The binder covers a stretch of β-strands on its target, a PqqD family protein from Paracoccaceae, along with the adjoining loops and a largely hydrophobic patch on the neighbouring helices. All structures and outcomes here come from computational prediction, and no binding has been measured.

Target sequence: MMRAIVTCEFRGGIMQASIDRNAIYRASVSAIESRLGDETVLLHVVSGTYFGLDLVGSLIWSRMKIGETLGDVCVSVRDHFPSAPPGLETDVAAFMEQLIAQDLIEEIT

Starting minibinder, 68 residues: QNLMQAVSPDDPENREAAKQAFFIFLYFIQEENGLSSLEEGLEKLRELLREKGMSDEESDRRISRVLQ

Folding the sequences together gives this model.
């Protein structure tokens, strides 16, 4: 199992990204992806920050190119990894909240 | 989180990791586009940045900074 760690934590609750469970999220126009097999590296063109995604992160990102809700993403991840441990939905939500915080995905309005 | 790593070339503690991420990014661009040289990959990256509104001067500054 490949690990990738998102280190953008901010205590105090002021700079938190919150996911809206009813919203559709899509990849930001500021993100450029590069991909080889099941691995992805993103570049945010404004910040100049690179993001390395593991297998699961790459799967979630692929749904953001189309646009999906949190619930739809969770279904896709569970279908692809049927042996996923308990807490899958929490992990997906936390990852998508980090994508929102890094301006890599945005709500469609 | 276990799904994403973030590195910025502006952070001195992450300079080498950011350089590594840049070359991986460039390698993936080369493979996606059937390119065989670093220079071809760099030109493709400039094209992608240009599509996002970045001037070639800014792209070159960015590339140079990560390679320092």
């Amino acid at each position: 199992m490949m690990r990738a760690i998102v280190t953008c934590e901010f205590r105090g609750g002021i700079m938190q990204a919150s996911i809206d469970r009813n919203a559709i999220y899509r990849a930001s126009v500021s993100a450029i992806e590069s991909r080889l097999g099941d691995e992805t590296v993103l570049l945010h063109v404004v910040s100049g920050t690179y993001f390395g995604l593991d297998l699961v992160g790459s799967l979630i990102w692929s749904r953001m190119k189309i646009g999906e809700t949190l619930g739809d993403v969770c279904v896709s991840v569970r279908d692809h990894f049927p042996s996923a441990p308990p807490g899958l939905e929490t992990d997906v939500a936390a990852f998508m909240e980090q994508l929102i915080a890094q301006d890599l995905i945005e709500e469609i309005t | 989180q276990n799904l994403m790593q973030a590195v910025s070339p502006d952070d001195p503690e992450n300079r080498e990791a950011a350089k590594q991420a840049f070359f991986i990014f460039l390698y993936f661009i080369q493979e996606e586009n059937g390119l065989s040289s670093l220079e071809e990959g760099l030109e493709k990256l400039r094209e992608l940045l240009r599509e996002k509104g970045m001037s070639d001067e800014e792209s070159d500054r960015r590339i140079s900074r990560v390679l320092q």

At the start, the binder's N-terminal segment makes backbone hydrogen bonds with target Tyr50, Gly52 and Asp54, while its first helix lies across the target's strands. Each step is compared with the parent, the best design so far.

Step 1, F25Y, is predicted to be strongly deleterious. Binder Phe25, in the first helix, rests against target Ile32, Ser34, Val41, Leu42, Leu43 and Tyr50. The variant cannot be placed reliably, perhaps because this mostly apolar surface offers the added hydroxyl no suitable partner.

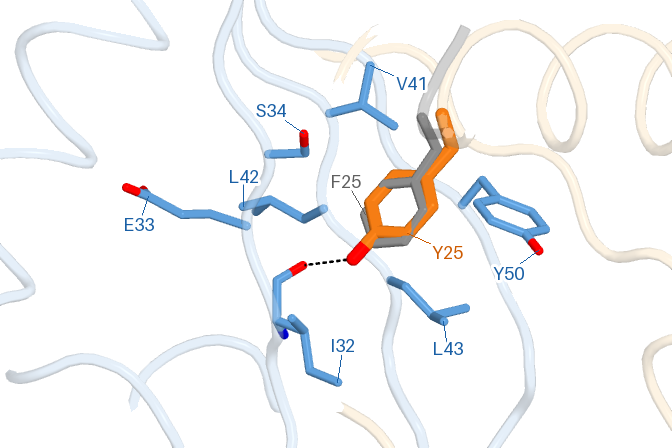
F25Y, with the old side chain in gray, the new one in orange and target residues, including Ile32, Val41, Leu43 and Tyr50, in blue. These views use one predicted model apiece and draw its polar contacts as dashes; some don't hold up in repeat predictions, and the text doesn't count them.

In step 2, K52L scores below the parent. Lys52, in the binder's second helix, hydrogen-bonds to the backbone of target Val29. Leucine retains the packing against target Ile32 and Val45 but loses Val29 altogether, which suggests that the lysine's reach and amino group are useful.

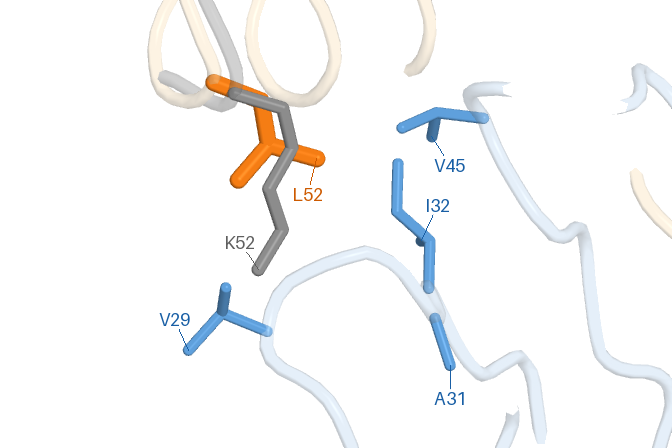
K52L beside target Val29, Ala31, Ile32 and Val45.

Step 3, F22K, brings a large predicted loss. Both side chains touch target Tyr50 from the first helix, and small contact changes elsewhere do not explain the drop. A flexible, charged chain is plausibly a poor substitute for an aromatic ring here.

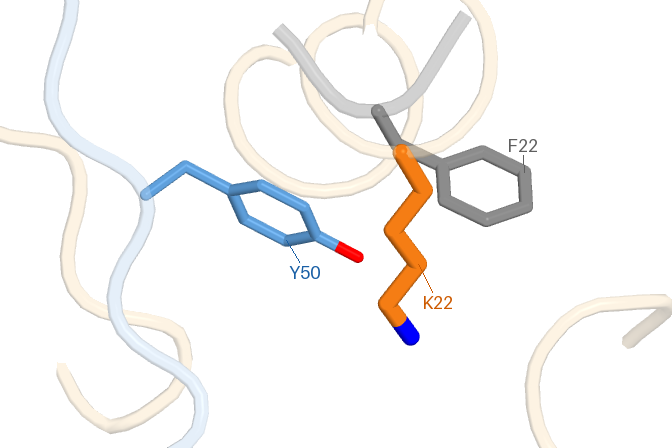
F22K next to target Tyr50.

With F25W in step 4, the modelled interface deteriorates sharply. No dependable arrangement of the complex emerges. The indole may be too bulky for the site around target Val41 and Leu43, consistent with both enlargements of binder Phe25 faring badly.

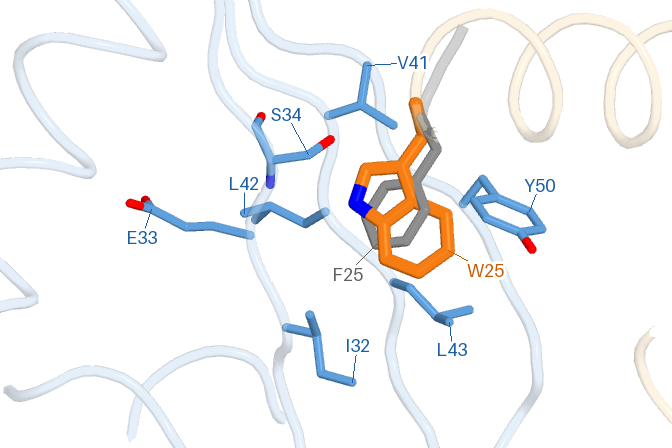
F25W laid onto the parent's pose, near target Ile32, Val41, Leu43 and Tyr50.

Step 5, L3M, is predicted to be beneficial. In the binder's N-terminal loop, Met3 keeps the backbone hydrogen bond to target Asp54 and the packing against Val56 and Phe95, and also reaches Gly57 and Asp91. The longer, unbranched chain probably fits this helical patch better. L3M is carried forward.

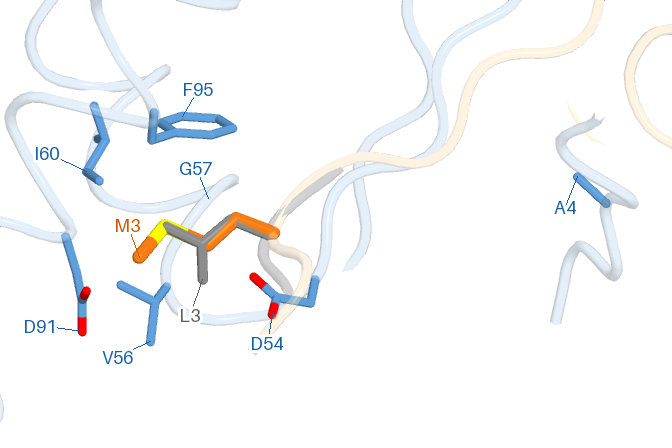
L3M among target Asp54, Val56, Gly57, Asp91 and Phe95.

R62N, in step 6, gives a predicted loss. From the binder's third helix, Arg62 hydrogen-bonds to the backbone of target Val45 and Val46, whereas asparagine, apparently too short, makes no lasting contact. Binder Glu32 also loses its hold on target Ser34 and Arg35.

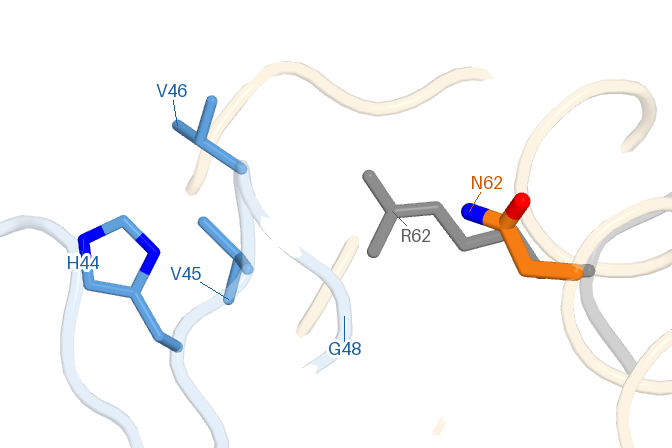
R62N facing target His44, Val45, Val46 and Gly48.

Step 7, M4L+F28Y, scores below the parent. In the binder's strand, Leu4 meets the same target residues as methionine: Phe51, Leu53, Phe95, Gln98 and Leu99. In the first helix, Tyr28 gains a hydrogen bond to target Glu39 but leaves Thr40, and binder Arg62 loses its bond to target Val46. The loss cannot be assigned to either replacement alone.

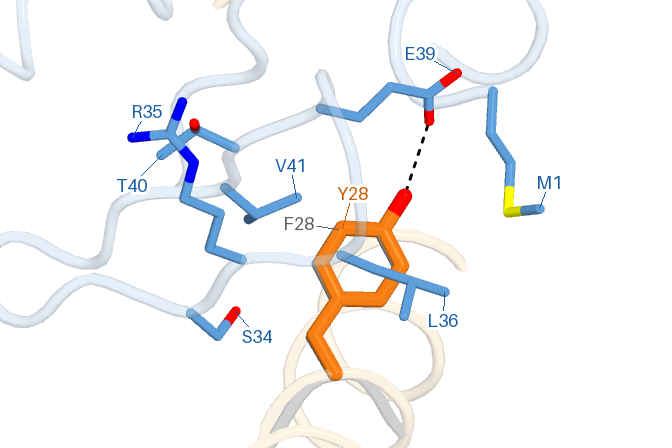
F28Y with target Ser34, Arg35, Leu36, Glu39 and Val41.

The modelled interface improves in step 8 with Q5K+I24K. Binder Lys5 keeps the backbone bond to target Gly52 and moves its packing from target Val6 to Met2 and Arg3. In the first helix, Lys24 trades contact with target Met2 for a salt bridge to Glu39 and packing against Val41. The charge pair is a plausible cause, though neither replacement is tested alone. Both enter the parent.

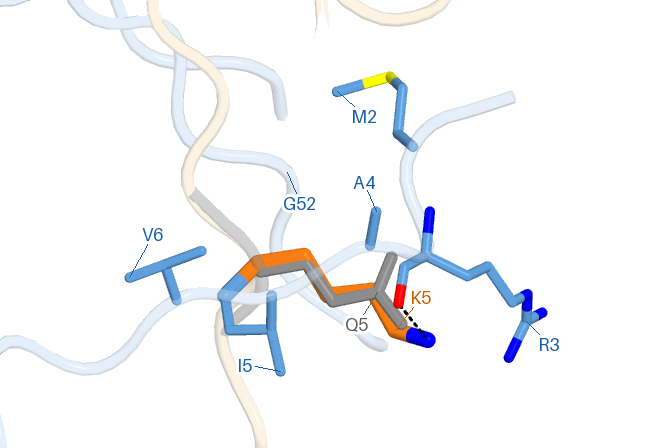
Q5K near target Met2, Arg3, Val6 and Gly52.

Step 9, Q20M+E32W, is predicted to be severely deleterious, and the binder's placement becomes uncertain. In the parent's first helix, Gln20 has no persistent target contact, while Glu32 bonds to the backbone of target Arg35. Tryptophan would relieve the like-charge pairing with target Glu33 but may forfeit that bond; the methionine could also contribute.

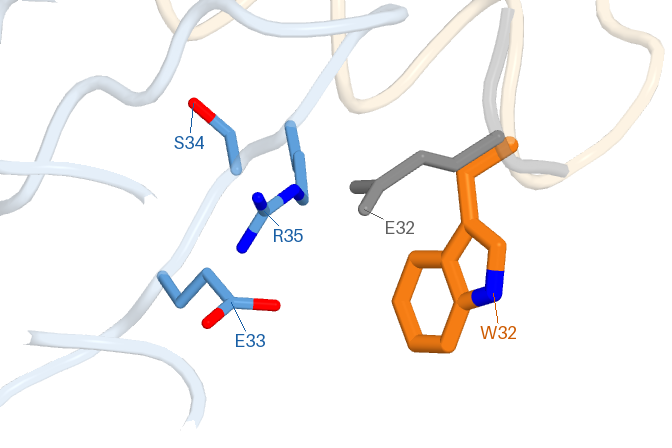
E32W laid onto the parent's pose, beside target Glu33, Ser34 and Arg35.

In step 10, P9Q+I29A yields a predicted loss. Binder Pro9, in a loop, only grazes target Gly48 and Tyr50, and glutamine grazes Gly48 alone. Position 29, in the first helix, brushes target Ser34 either way. These contacts explain little, so the cost may lie in loop rigidity or the binder's own packing.

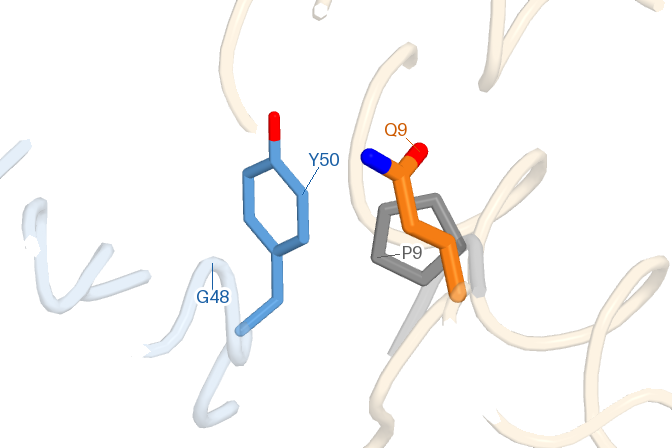
P9Q near target Gly48 and Tyr50.

Step 11, M54V, scores above the parent. This binder loop residue lightly touches target Val45 before and Val46 after, so the effect is probably indirect. The binder shifts: its Val7 now packs against target Tyr50, Phe51 and Gly52, while its Ala6 leaves Phe51 and its Ala21 and Phe22 leave Tyr50. M54V is kept, and the parent takes the new pose.

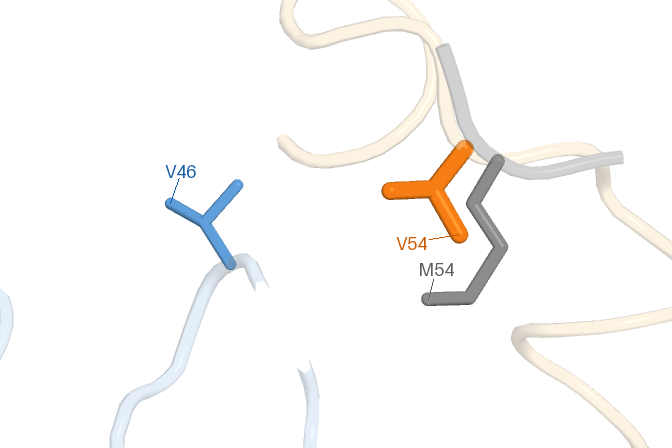
M54V near target Val46, with the old binder laid onto the new pose.

F22R, in step 12, produces a large predicted loss. Binder Phe22 now rests on target Leu43, whereas arginine lies against Tyr50. The pose moves, and binder Val7 loses its packing with target Tyr50 and Phe51. As with lysine, a positive charge seems ill suited to this hydrophobic position.

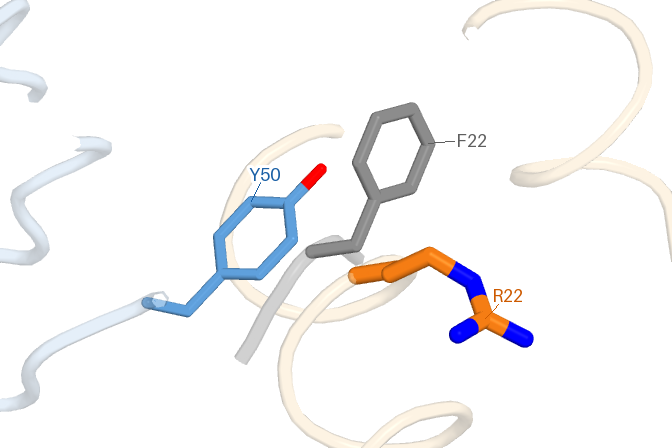
F22R beside target Tyr50, with the old binder laid onto the new pose.

Step 13, A21Y, is predicted to be deleterious. Ala21, in the binder's first helix, just skims target Ile32, Ser34 and Leu43. Tyrosine instead meets target Tyr50 and Gly52 in a shifted pose, where binder Val7 leaves target Phe51 and Gly52. The parent's arrangement may lack room for the ring.

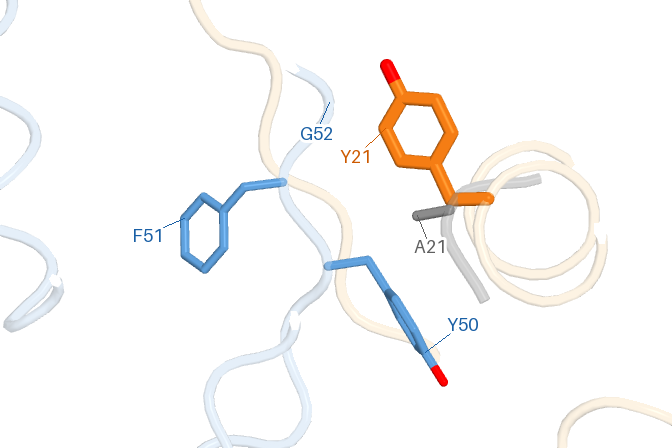
A21Y with target Tyr50, Phe51 and Gly52, the old binder overlaid on the new pose.

The modelled interface deteriorates with A17N in step 14. Binder Ala17 sits against target Glu39 and Val41, and its backbone bonds to target Ser34. Asparagine holds no stable contact and the binder moves, suggesting that a small side chain lets the first helix approach closely.

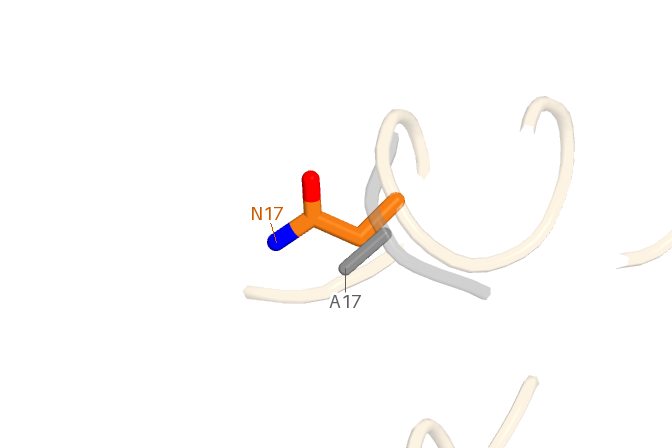
A17N, with the old binder laid onto the new pose and no target residue near enough to draw.

Step 15, R62E, scores far below the parent. Binder Arg62 now bonds to the backbone of target Val46 and Ser47 and lies against Gly48. Glutamate loses all of this and the pose shifts, presumably because a carboxylate cannot donate hydrogen bonds to backbone carbonyls.

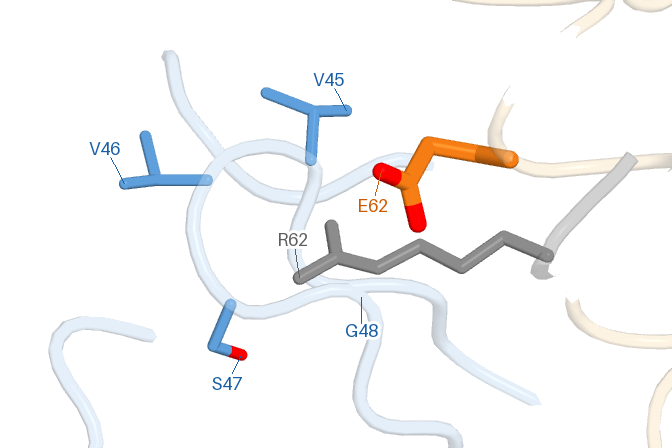
R62E opposite target Val45, Val46, Ser47 and Gly48.

In step 16, Q20E+K24D brings a predicted loss. In the current pose, binder Gln20 hydrogen-bonds to target Ser34, and binder Lys24 lies along target Ile32 and bonds to the Glu33 backbone. Glu20 keeps only packing, and Asp24 scarcely reaches the target. The missing bonds, or added negative charge near target Glu33, may be responsible.

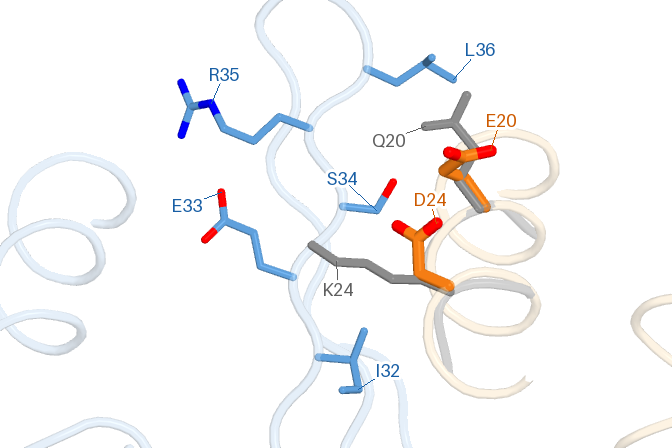
Q20E+K24D along target Ile32, Glu33, Ser34, Arg35 and Leu36.

Step 17 repeats R62N on the current parent, and this time the predicted loss is large. Contact with target Val46, Ser47 and Gly48 disappears and the binder shifts. Since neutral asparagine suffers as glutamate does, losing arginine's long-reaching hydrogen bonds is a likelier cause than charge reversal alone.

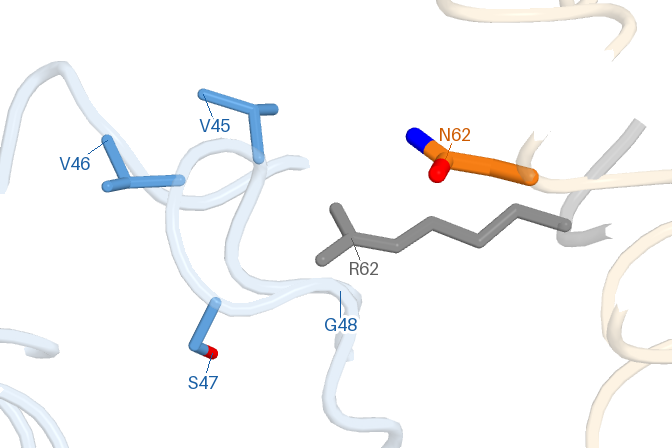
R62N beside target Val45, Val46, Ser47 and Gly48.

Q1T, in step 18, is predicted to be neutral. The binder's first residue exchanges a faint contact with target Asp91 for a hydrogen bond to Gln98. Such a bond may be worth little at a mobile chain end, and the parent keeps glutamine.

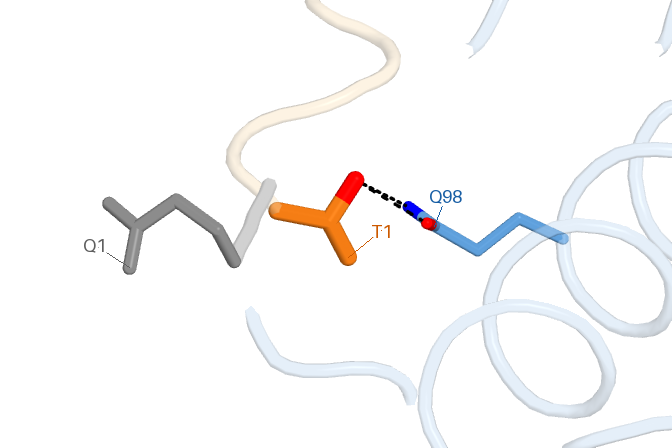
Q1T near target Gln98, with the old binder laid onto the new pose.

Step 19, M3V+E13R, scores below the parent. Binder Val3 keeps the backbone bond to target Asp54 but packs only against Phe95, giving up Val56, Gly57 and Asp91. In the first helix, Arg13 loses a marginal contact with target Glu39. The shorter chain at position 3 is the likelier cause, though the two effects are not separated.

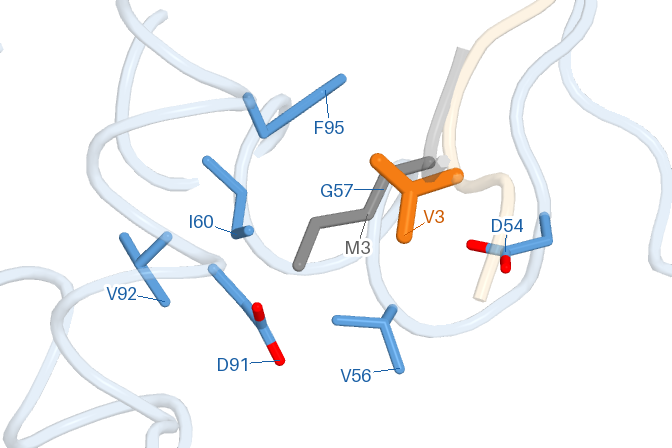
M3V among target Asp54, Val56, Gly57, Asp91 and Phe95.

The best design overall carries L3M+Q5K+I24K+M54V. It scores far above the start, and its interface is predicted with confidence.

Final sequence: QNMMKAVSPDDPENREAAKQAFFKFLYFIQEENGLSSLEEGLEKLRELLREKGVSDEESDRRISRVLQ

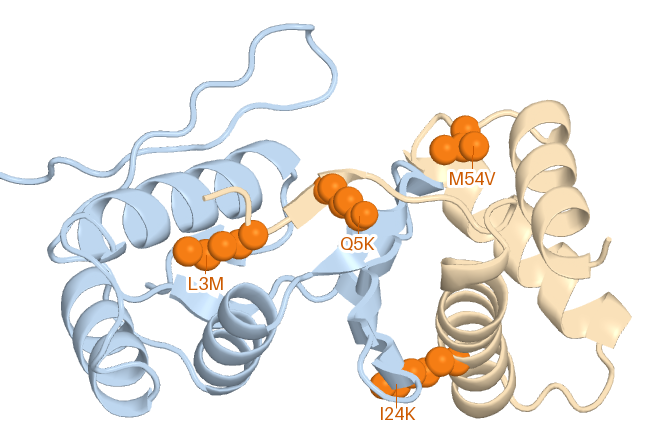
The final complex, with the target in pale blue, the binder in pale orange and side chains that differ from the start as orange spheres.

Against this target, the predictions favor an N-terminal segment that pairs with the backbone of target Tyr50, Gly52 and Asp54. Its side chains are hydrophobic: a long, flexible Met3 and Met4 around target Phe95, and Val7 against target Tyr50 and Phe51. In the binder's first helix, they favor small alanines at 17 and 21, phenylalanines at 22 and 25 for target Leu43, Ile32 and Val45, and hydrogen-bonding Gln20 and Lys24 facing target Ser34 and Glu33. Binder Arg62 supplies the reach and donor groups for the backbone of target Val46 and Ser47, while binder Val54 appears to help through the overall pose. The changes to avoid in the binder are positive charge at 22, larger side chains at 17, 21 or 25, an acidic pair at 20 and 24, and shorter substitutes for Lys52 or Arg62.